The target is a HEAT repeat domain-containing protein from Thomasclavelia, possibly a single domain of it. The site combines helices and loops, with a largely hydrophobic patch near charged and polar residues.

Target sequence: MKTDTETLRKRGFLTNTEAEPYFLYSKEELLELLKDKTAVNRTAALFILRSFVDINELDEILLRMLVKEKALYTKLEICDILTTGNELTIKRMIPYMGTIRGNQHRTIPEKVSKKKSYPLPRDIIARTMAKMNPDYFSTILEIINYPEDKVVAEAIDAIGWMVFYHQELATAKNYQTVIQSFERYHDNELMKWKLIICLSSFNQSEAFLKQLDFQNPVVQAEIERSLSLINKRKSKVVY

The starting binder is a nanobody, numbered sequentially along its chain: EVQLVESGGGVVQPGGSLRLSCVASRIDFDKAVMAWYRQTPGNQRDWLATIYPSGITKYADSVKGRFTVSRDNAKNTVYLQMNSLRPEDTALYYCRDTKYNYWGQGTLVTVSS

Folding the sequences together gives this model.
Amino acid sequence: MKTDTETLRKRGFLTNTEAEPYFLYSKEELLELLKDKTAVNRTAALFILRSFVDINELDEILLRMLVKEKALYTKLEICDILTTGNELTIKRMIPYMGTIRGNQHRTIPEKVSKKKSYPLPRDIIARTMAKMNPDYFSTILEIINYPEDKVVAEAIDAIGWMVFYHQELATAKNYQTVIQSFERYHDNELMKWKLIICLSSFNQSEAFLKQLDFQNPVVQAEIERSLSLINKRKSKVVY
Amino acid sequence: EVQLVESGGGVVQPGGSLRLSCVASRIDFDKAVMAWYRQTPGNQRDWLATIYPSGITKYADSVKGRFTVSRDNAKNTVYLQMNSLRPEDTALYYCRDTKYNYWGQGTLVTVSS
């Protein structure tokens, strides 16, 4: 018989009852269990710790763990815990943006996505930020002004995702902050490409996007995709 | 979307008891890990107790033996029984589904002579 269960456990998938042996462990014992060689046991420790340990005590531990963690479901649990964080958690996440794994866009893709949804951030930290409570959006938006382009690149993805799914954030002030970043990166086509995607979250950008003219056909196609997303959102309004 | 309504707070003398309630809506309560916290002005929220769907509980050292957390899944309600209350237990008390970063208005407990 196949043991698909062995594969899930190797990836850290925790079943409903597998945490129960550890419920009575002390905080110190659970923190030690985070270092266990067995992925399911690390996920169990995370599941229990999140229920009683303050997020600002955990967040730095989790970020360091995430750098080295290879088990899929253990990584998902870490990220899910971090989404419950606050302003301090966001600030502690910033140094890790663009540094974990190599999945980030380093160059503009050869083809534009055909999906009519907002793209999920590739960077694991940016993806986590995008899913945080939108009440912390102003802290996330401030990252667009950071000096390190690697950090800003991933922040743009998080900003665009959050605004796309929380349209109350698409204010004139927030739009102004994002559009100013376009001027900062006048010589950086990768950053402009990311900003074009981000601007799809702001209906205010329609006229600006229509004015853009790029030689790179993929960037030009991305402008059209961003306009299509704006149009789709506007067409949901019923008179 | 998640709604948590705390109640049962009030004024009580040292040594007294109170029972707090928290009614949850718009969550899958049977699978939720529920917790109680308290907060005094100018301070972080302090964790007090957690109850798992299985009924297993954990307590902060400061309240262990005095406070008891319980749940009634039929009523989507979690309780905090507080005995042997002390002036330092004076605080705003919150319940929480530990999966979400959401805080209601809480219920005020005042312990004073």

Every structure and outcome here is a computational prediction, untested by experiment. Mutations are always in the binder, and each design is compared with its parent, the best design so far.

## Design 1: position 98

Binder Thr98, in CDR3, rests against target Ser51. What does the slightly larger amide of p.Thr98Asn do?

Result: The design ranks worse. Asn98 hydrogen-bonds to target Phe47, Arg50 and Ser51, but binder Tyr52 loses its packing on target Phe47. The new bonds may not repay that loss.

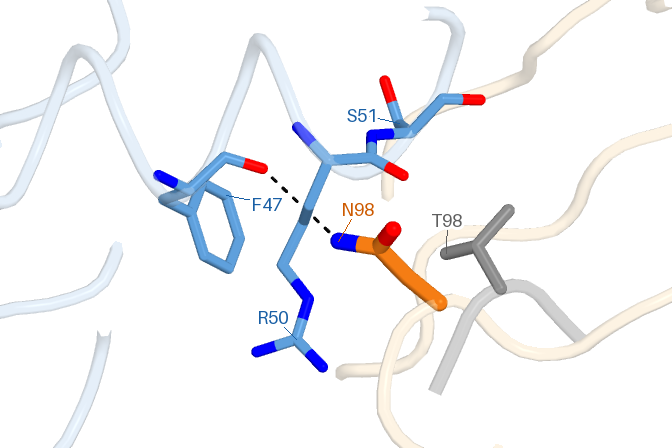
p.Thr98Asn beside target Phe47, Arg50 and Ser51, with the old side chain gray, the new one orange and target residues blue. Here and below, any dashes link polar atoms that lie close in one sampled model; the discussion ignores those that don't recur across predictions.

## Design 2: positions 52 and 96

In CDR2, Tyr52 packs against target Phe23 and Phe47 and hydrogen-bonds to Ser51, while CDR3's Arg96 grazes target Thr84. How does p.Tyr52His with p.Arg96Val fare?

Result: It ranks worse. His52 meets target Glu20 and Phe23 but not Phe47 or Ser51, and Val96 has no stable contact. A smaller, polar ring may suit this patch poorly, though either mutation could be responsible.

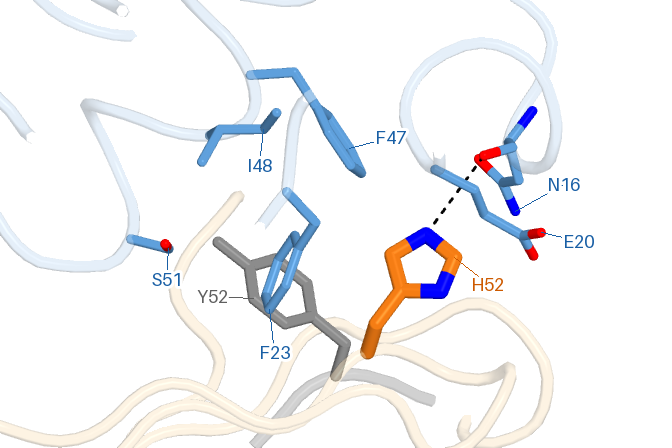
p.Tyr52His near target Glu20, Phe23, Phe47 and Ser51.

## Design 3: positions 33 and 50

Val33 in CDR1 lies on target Phe47, and Thr50 in CDR2 hydrogen-bonds to the backbone of target Ser51. What follows from p.Val33Thr and p.Thr50Tyr?

Result: The pair ranks far worse, with no reliable binding pose. Crowding by tyrosine or a hydroxyl against target Phe47 could be the cause.

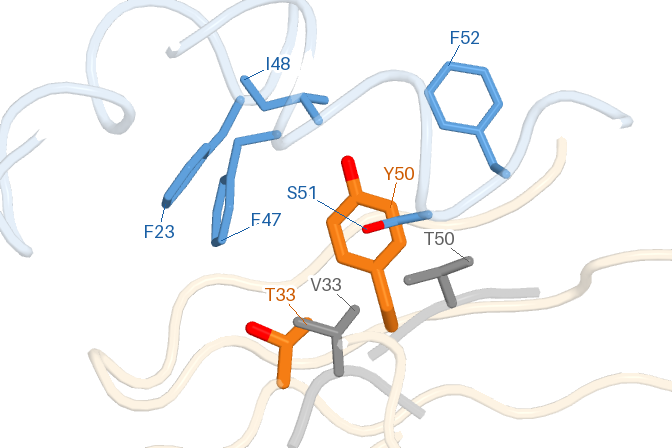
p.Thr50Tyr and p.Val33Thr near target Phe47, Ser51 and Phe52.

## Design 4: position 98

Can an aromatic ring, through p.Thr98Tyr, take over threonine's contact with target Ser51?

Result: This ranks far worse, and the binder cannot be placed confidently. Considering asparagine too, the space probably favors a compact residue.

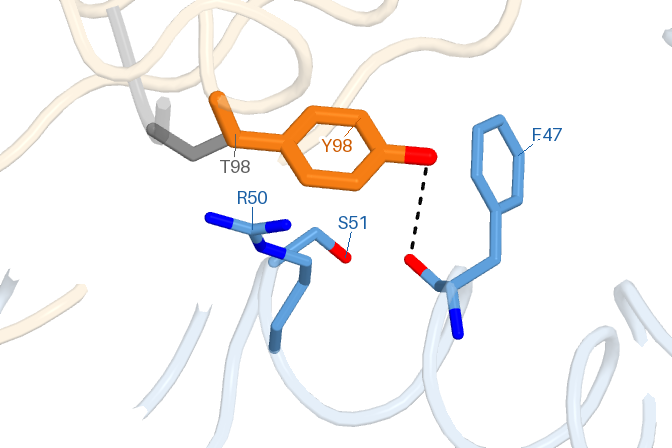
p.Thr98Tyr beside target Phe47, Arg50 and Ser51.

## Design 5: positions 53 and 100

Neither Pro53 in CDR2 nor Tyr100 in CDR3 touches the target consistently. Do p.Pro53Val and p.Tyr100Glu matter?

Result: The design ranks better and becomes the parent. Val53 brushes target Asn16, Glu100 makes no steady contact, and binder Lys99 gains a backbone hydrogen bond to target Arg50. Removing proline might relax CDR2, but these contacts explain little.

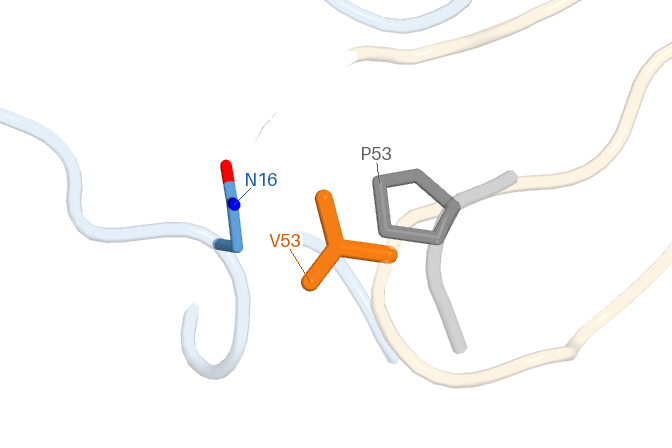
p.Pro53Val near target Asn16.

## Design 6: positions 96 and 101

In this parent, Arg96 just reaches target Arg50, and CDR3's Asn101 leans on target Thr84. What happens with p.Arg96His and p.Asn101Gly?

Result: The ranking is far worse, and no dependable pose emerges. Glycine removes a contacting side chain and may loosen CDR3, but its effect is inseparable from histidine's.

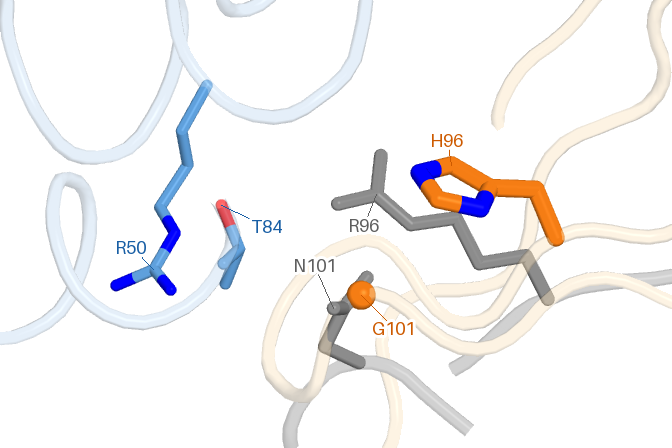
p.Asn101Gly and p.Arg96His near target Arg50 and Thr84.

## Design 7: position 52

Tyr52 packs on target Phe23, Phe47 and Ser51, also hydrogen-bonding to that serine. What if p.Tyr52Phe removes its hydroxyl?

Result: The mutation ranks better and is kept. Binder Phe52 gives up the bond, retains the packing and adds target Ile48. A wholly nonpolar ring likely settles better among these hydrophobic side chains.

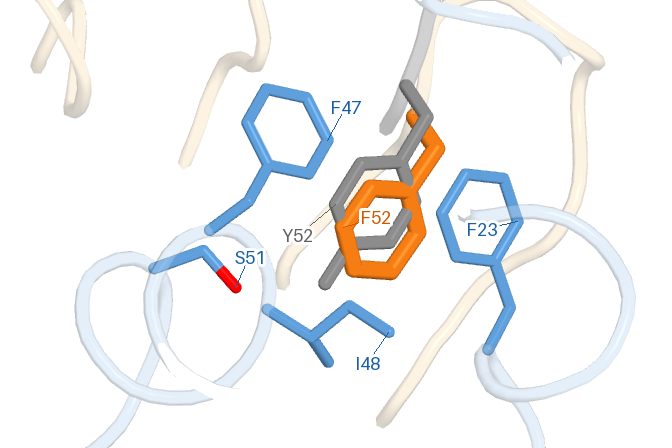
p.Tyr52Phe among target Phe23, Phe47, Ile48 and Ser51.

## Design 8: position 31

Lys31 in CDR1 has no lasting target contact. How does p.Lys31Arg, which preserves the charge, compare?

Result: It ranks far worse. Arg31 has no lasting contact either, so the interface offers no explanation.

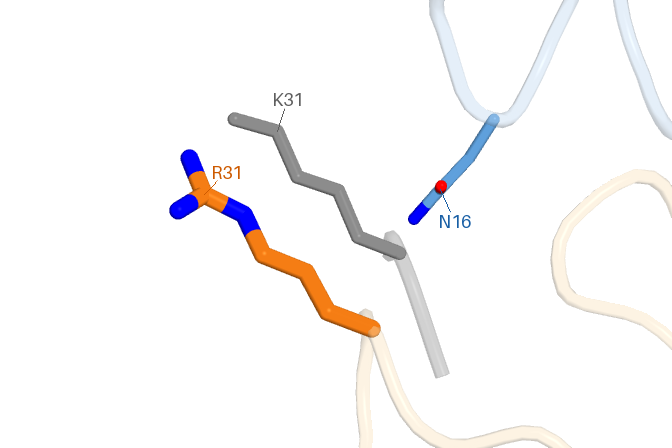
p.Lys31Arg near target Asn16.

## Design 9: positions 52 and 101

Binder Phe52 contacts target Phe23, Phe47, Ile48 and Ser51, and Asn101 contacts target Thr84. What comes of shrinking both, with p.Phe52Leu and p.Asn101Ser?

Result: Together they rank worse. Ser101 still meets target Thr84, but Leu52 touches only target Glu20 and Phe23. Leucine may be too small to span the patch.

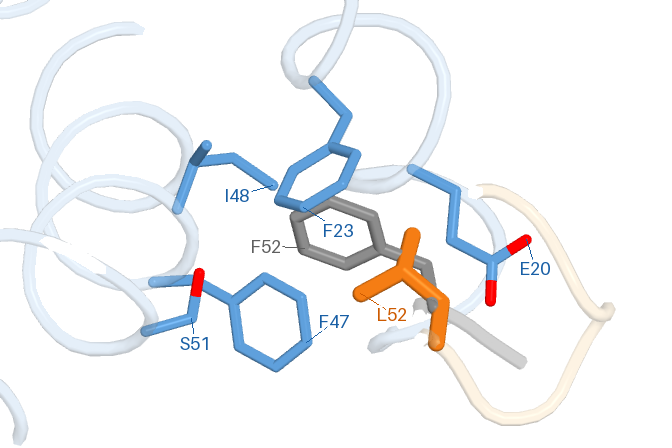
p.Phe52Leu near target Glu20, Phe23, Phe47, Ile48 and Ser51.

## Design 10: positions 56 and 100

Ile56 in CDR2 packs against target Phe23 and Leu24, while Glu100 holds no regular contact. Where do p.Ile56Gly and p.Glu100His lead?

Result: They rank better, and both are carried forward. Gly56 barely meets target Phe23, and His100 grazes target Thr84. Target Glu20 gains packing from binder Phe52 and hydrogen bonds from the backbones of binder Val53 and Ser54, although Lys99 loses its bond to target Arg50. Glycine may let CDR2 settle closer, but histidine could also contribute.

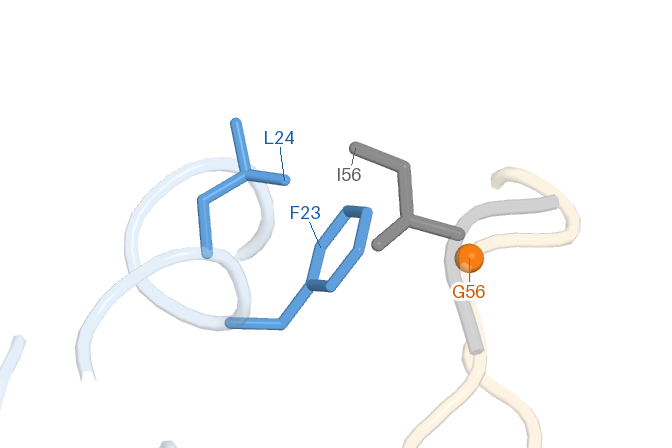
p.Ile56Gly beside target Phe23 and Leu24.

## Design 11: positions 50 and 102

Thr50 bonds to the backbone of target Ser51, and CDR3's Tyr102 rests on target Asn133. What is the effect of p.Thr50Trp with p.Tyr102Asn?

Result: The design ranks far worse, and its pose shifts. Trp50 packs on target Phe23, Ile48, Ser51 and Phe52, while the binder's own Phe52 loses target Phe47, Ile48 and Ser51. Asn102 has no stable contact. Tryptophan plausibly displaces the neighboring ring, though losing tyrosine may also matter.

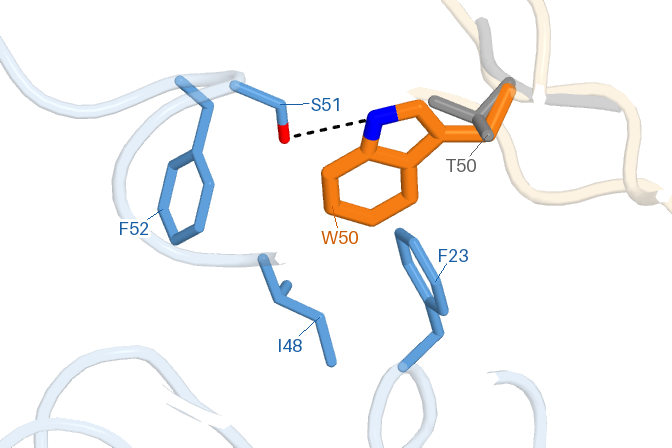
p.Thr50Trp near target Phe23, Ile48, Ser51 and Phe52, with the old binder overlaid on the new pose.

## Design 12: position 58

Lys58 in CDR2 hydrogen-bonds to the backbones of target Phe23 and Tyr25 and packs against target Phe23, Ile48 and Phe52. Can p.Lys58Tyr do the same job?

Result: Tyrosine ranks far worse. It keeps those bonds but loses target Ile48. Binder Phe52 also leaves target Phe47, and Asn101 loses its bonds to target Asn133 and Tyr136. The rigid ring may disturb the whole binder's seating.

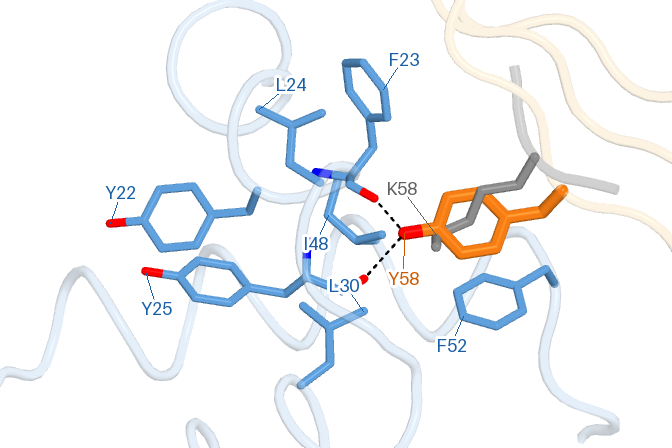
p.Lys58Tyr among target Phe23, Tyr25, Ile48 and Phe52.

## Design 13: positions 52 and 101

Binder Phe52 spans the hydrophobic patch and reaches target Glu20 and Ser51. Asn101 packs on target Thr84 and hydrogen-bonds to Thr84, Gly85, Asn133 and Tyr136. What about enlarging both, with p.Phe52Trp and p.Asn101Gln?

Result: This combination ranks worse. Trp52 keeps target Phe23, Phe47 and Ile48, but the CDR2 backbone bonds to target Glu20 disappear. Gln101 retains only its packing. Either side chain may be too large.

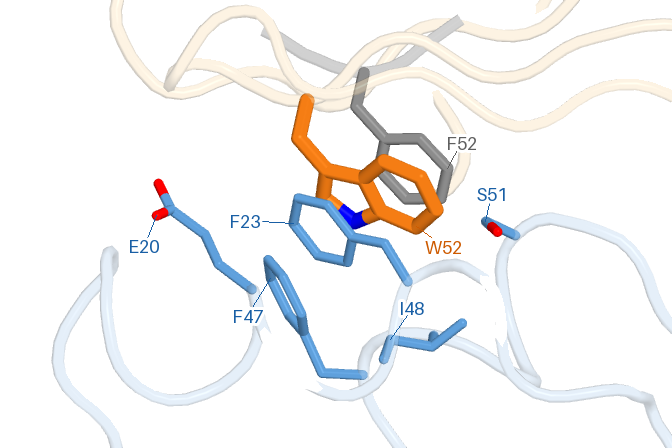
p.Phe52Trp near target Glu20, Phe23, Phe47, Ile48 and Ser51.

## Design 14: positions 52 and 100

With binder Phe52 across the hydrophobic patch and His100 skimming target Thr84, what do p.Phe52Leu and p.His100Asn bring?

Result: The design ranks worse, even though binder Lys99 gains a salt bridge to target Glu77. Asn100 makes no steady contact, and Leu52 again reaches only target Glu20 and Phe23. That repetition suggests the ring matters, although leucine never appears alone.

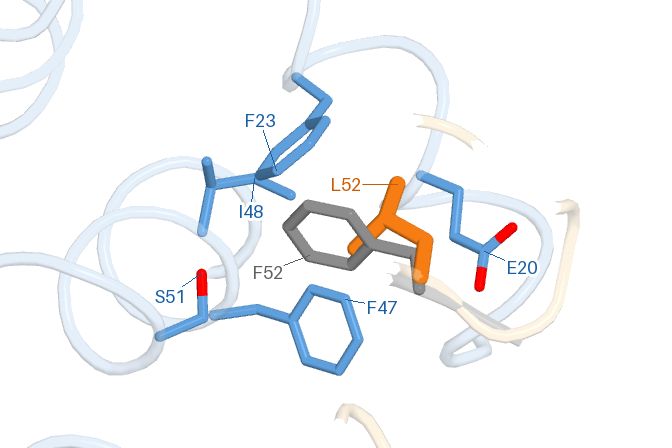
p.Phe52Leu beside target Glu20, Phe23, Phe47, Ile48 and Ser51.

## Design 15: position 56

Gly56 scarcely touches target Phe23. What does a long, charged side chain, p.Gly56Lys, do here?

Result: Lysine ranks worse. It packs on target Phe23, while binder Lys58 loses its packing on target Phe23 and Ile48. As isoleucine hints too, a side chain here may hinder its neighbors.

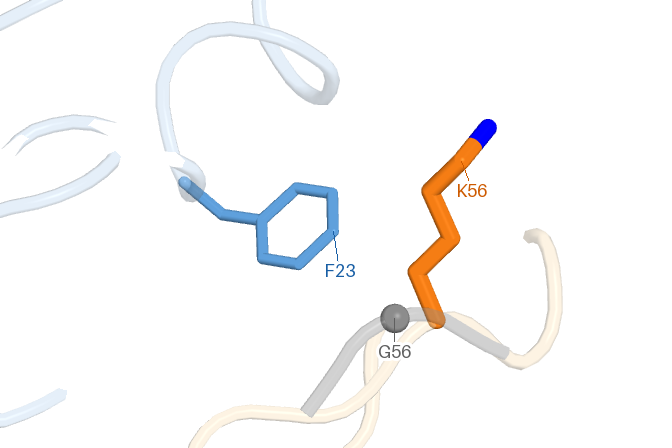
p.Gly56Lys beside target Phe23.

## Design 16: positions 50 and 101

Thr50 hydrogen-bonds to target Ser51, and Asn101 to target Thr84, Gly85, Asn133 and Tyr136. How does trimming them with p.Thr50Ala and p.Asn101Gly turn out?

Result: It ranks worse. Ala50 only brushes target Ser51, whose backbone now bonds to binder Trp47, and Gly101 keeps just a backbone bond to target Asn133. Losing the polar side chains probably costs more than the new bond returns.

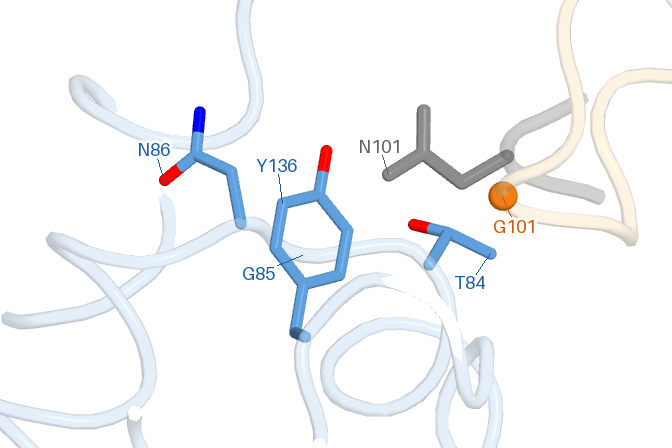
p.Asn101Gly near target Thr84, Gly85 and Tyr136.

## What the target wants

Design 10 is the overall best, ranking far better than the start with a confidently predicted interface. It carries p.Tyr52Phe, p.Pro53Val, p.Ile56Gly and p.Tyr100His.

Its sequence: EVQLVESGGGVVQPGGSLRLSCVASRIDFDKAVMAWYRQTPGNQRDWLATIFVSGGTKYADSVKGRFTVSRDNAKNTVYLQMNSLRPEDTALYYCRDTKHNYWGQGTLVTVSS

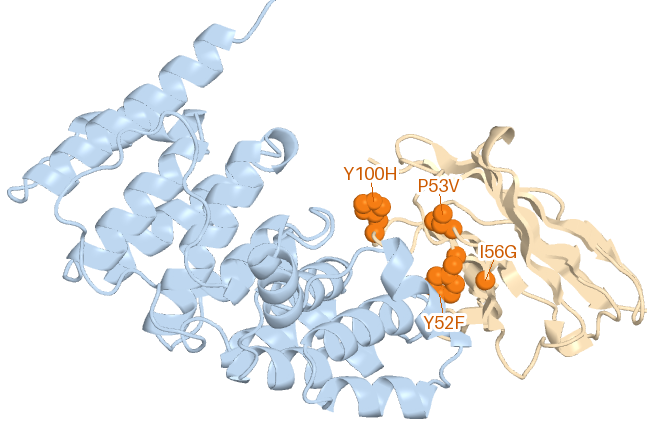
The final complex, with the target pale blue, the binder pale orange and side chains that differ from the start as orange spheres.

The predictions favor phenylalanine at binder position 52, against target Phe23, Phe47 and Ile48. Around it, they favor small, polar Thr50 at target Ser51, flexible Lys58 reaching the backbones of target Phe23 and Tyr25, and framework Trp47 on target Phe52. Glycine at 56 appears to help binder Val53 and Ser54 approach target Glu20.

In CDR3, the favored pattern is compact Thr98, positive Lys99 pairing with target Asp80, Asn101 bonding to target Thr84 and nearby loops, and Tyr102 on target Asn133. Evidence for positions 50, 53 and 100 to 102 comes only from paired mutations, and Trp47, Ser54 and Lys99 are never varied.

The predictions disfavor bulky aromatics at 50, 58 and 98, lysine at 56 and, for unclear reasons, arginine at 31. Above all, they argue against gaining a contact at the expense of the packing made by binder Phe52 and Lys58.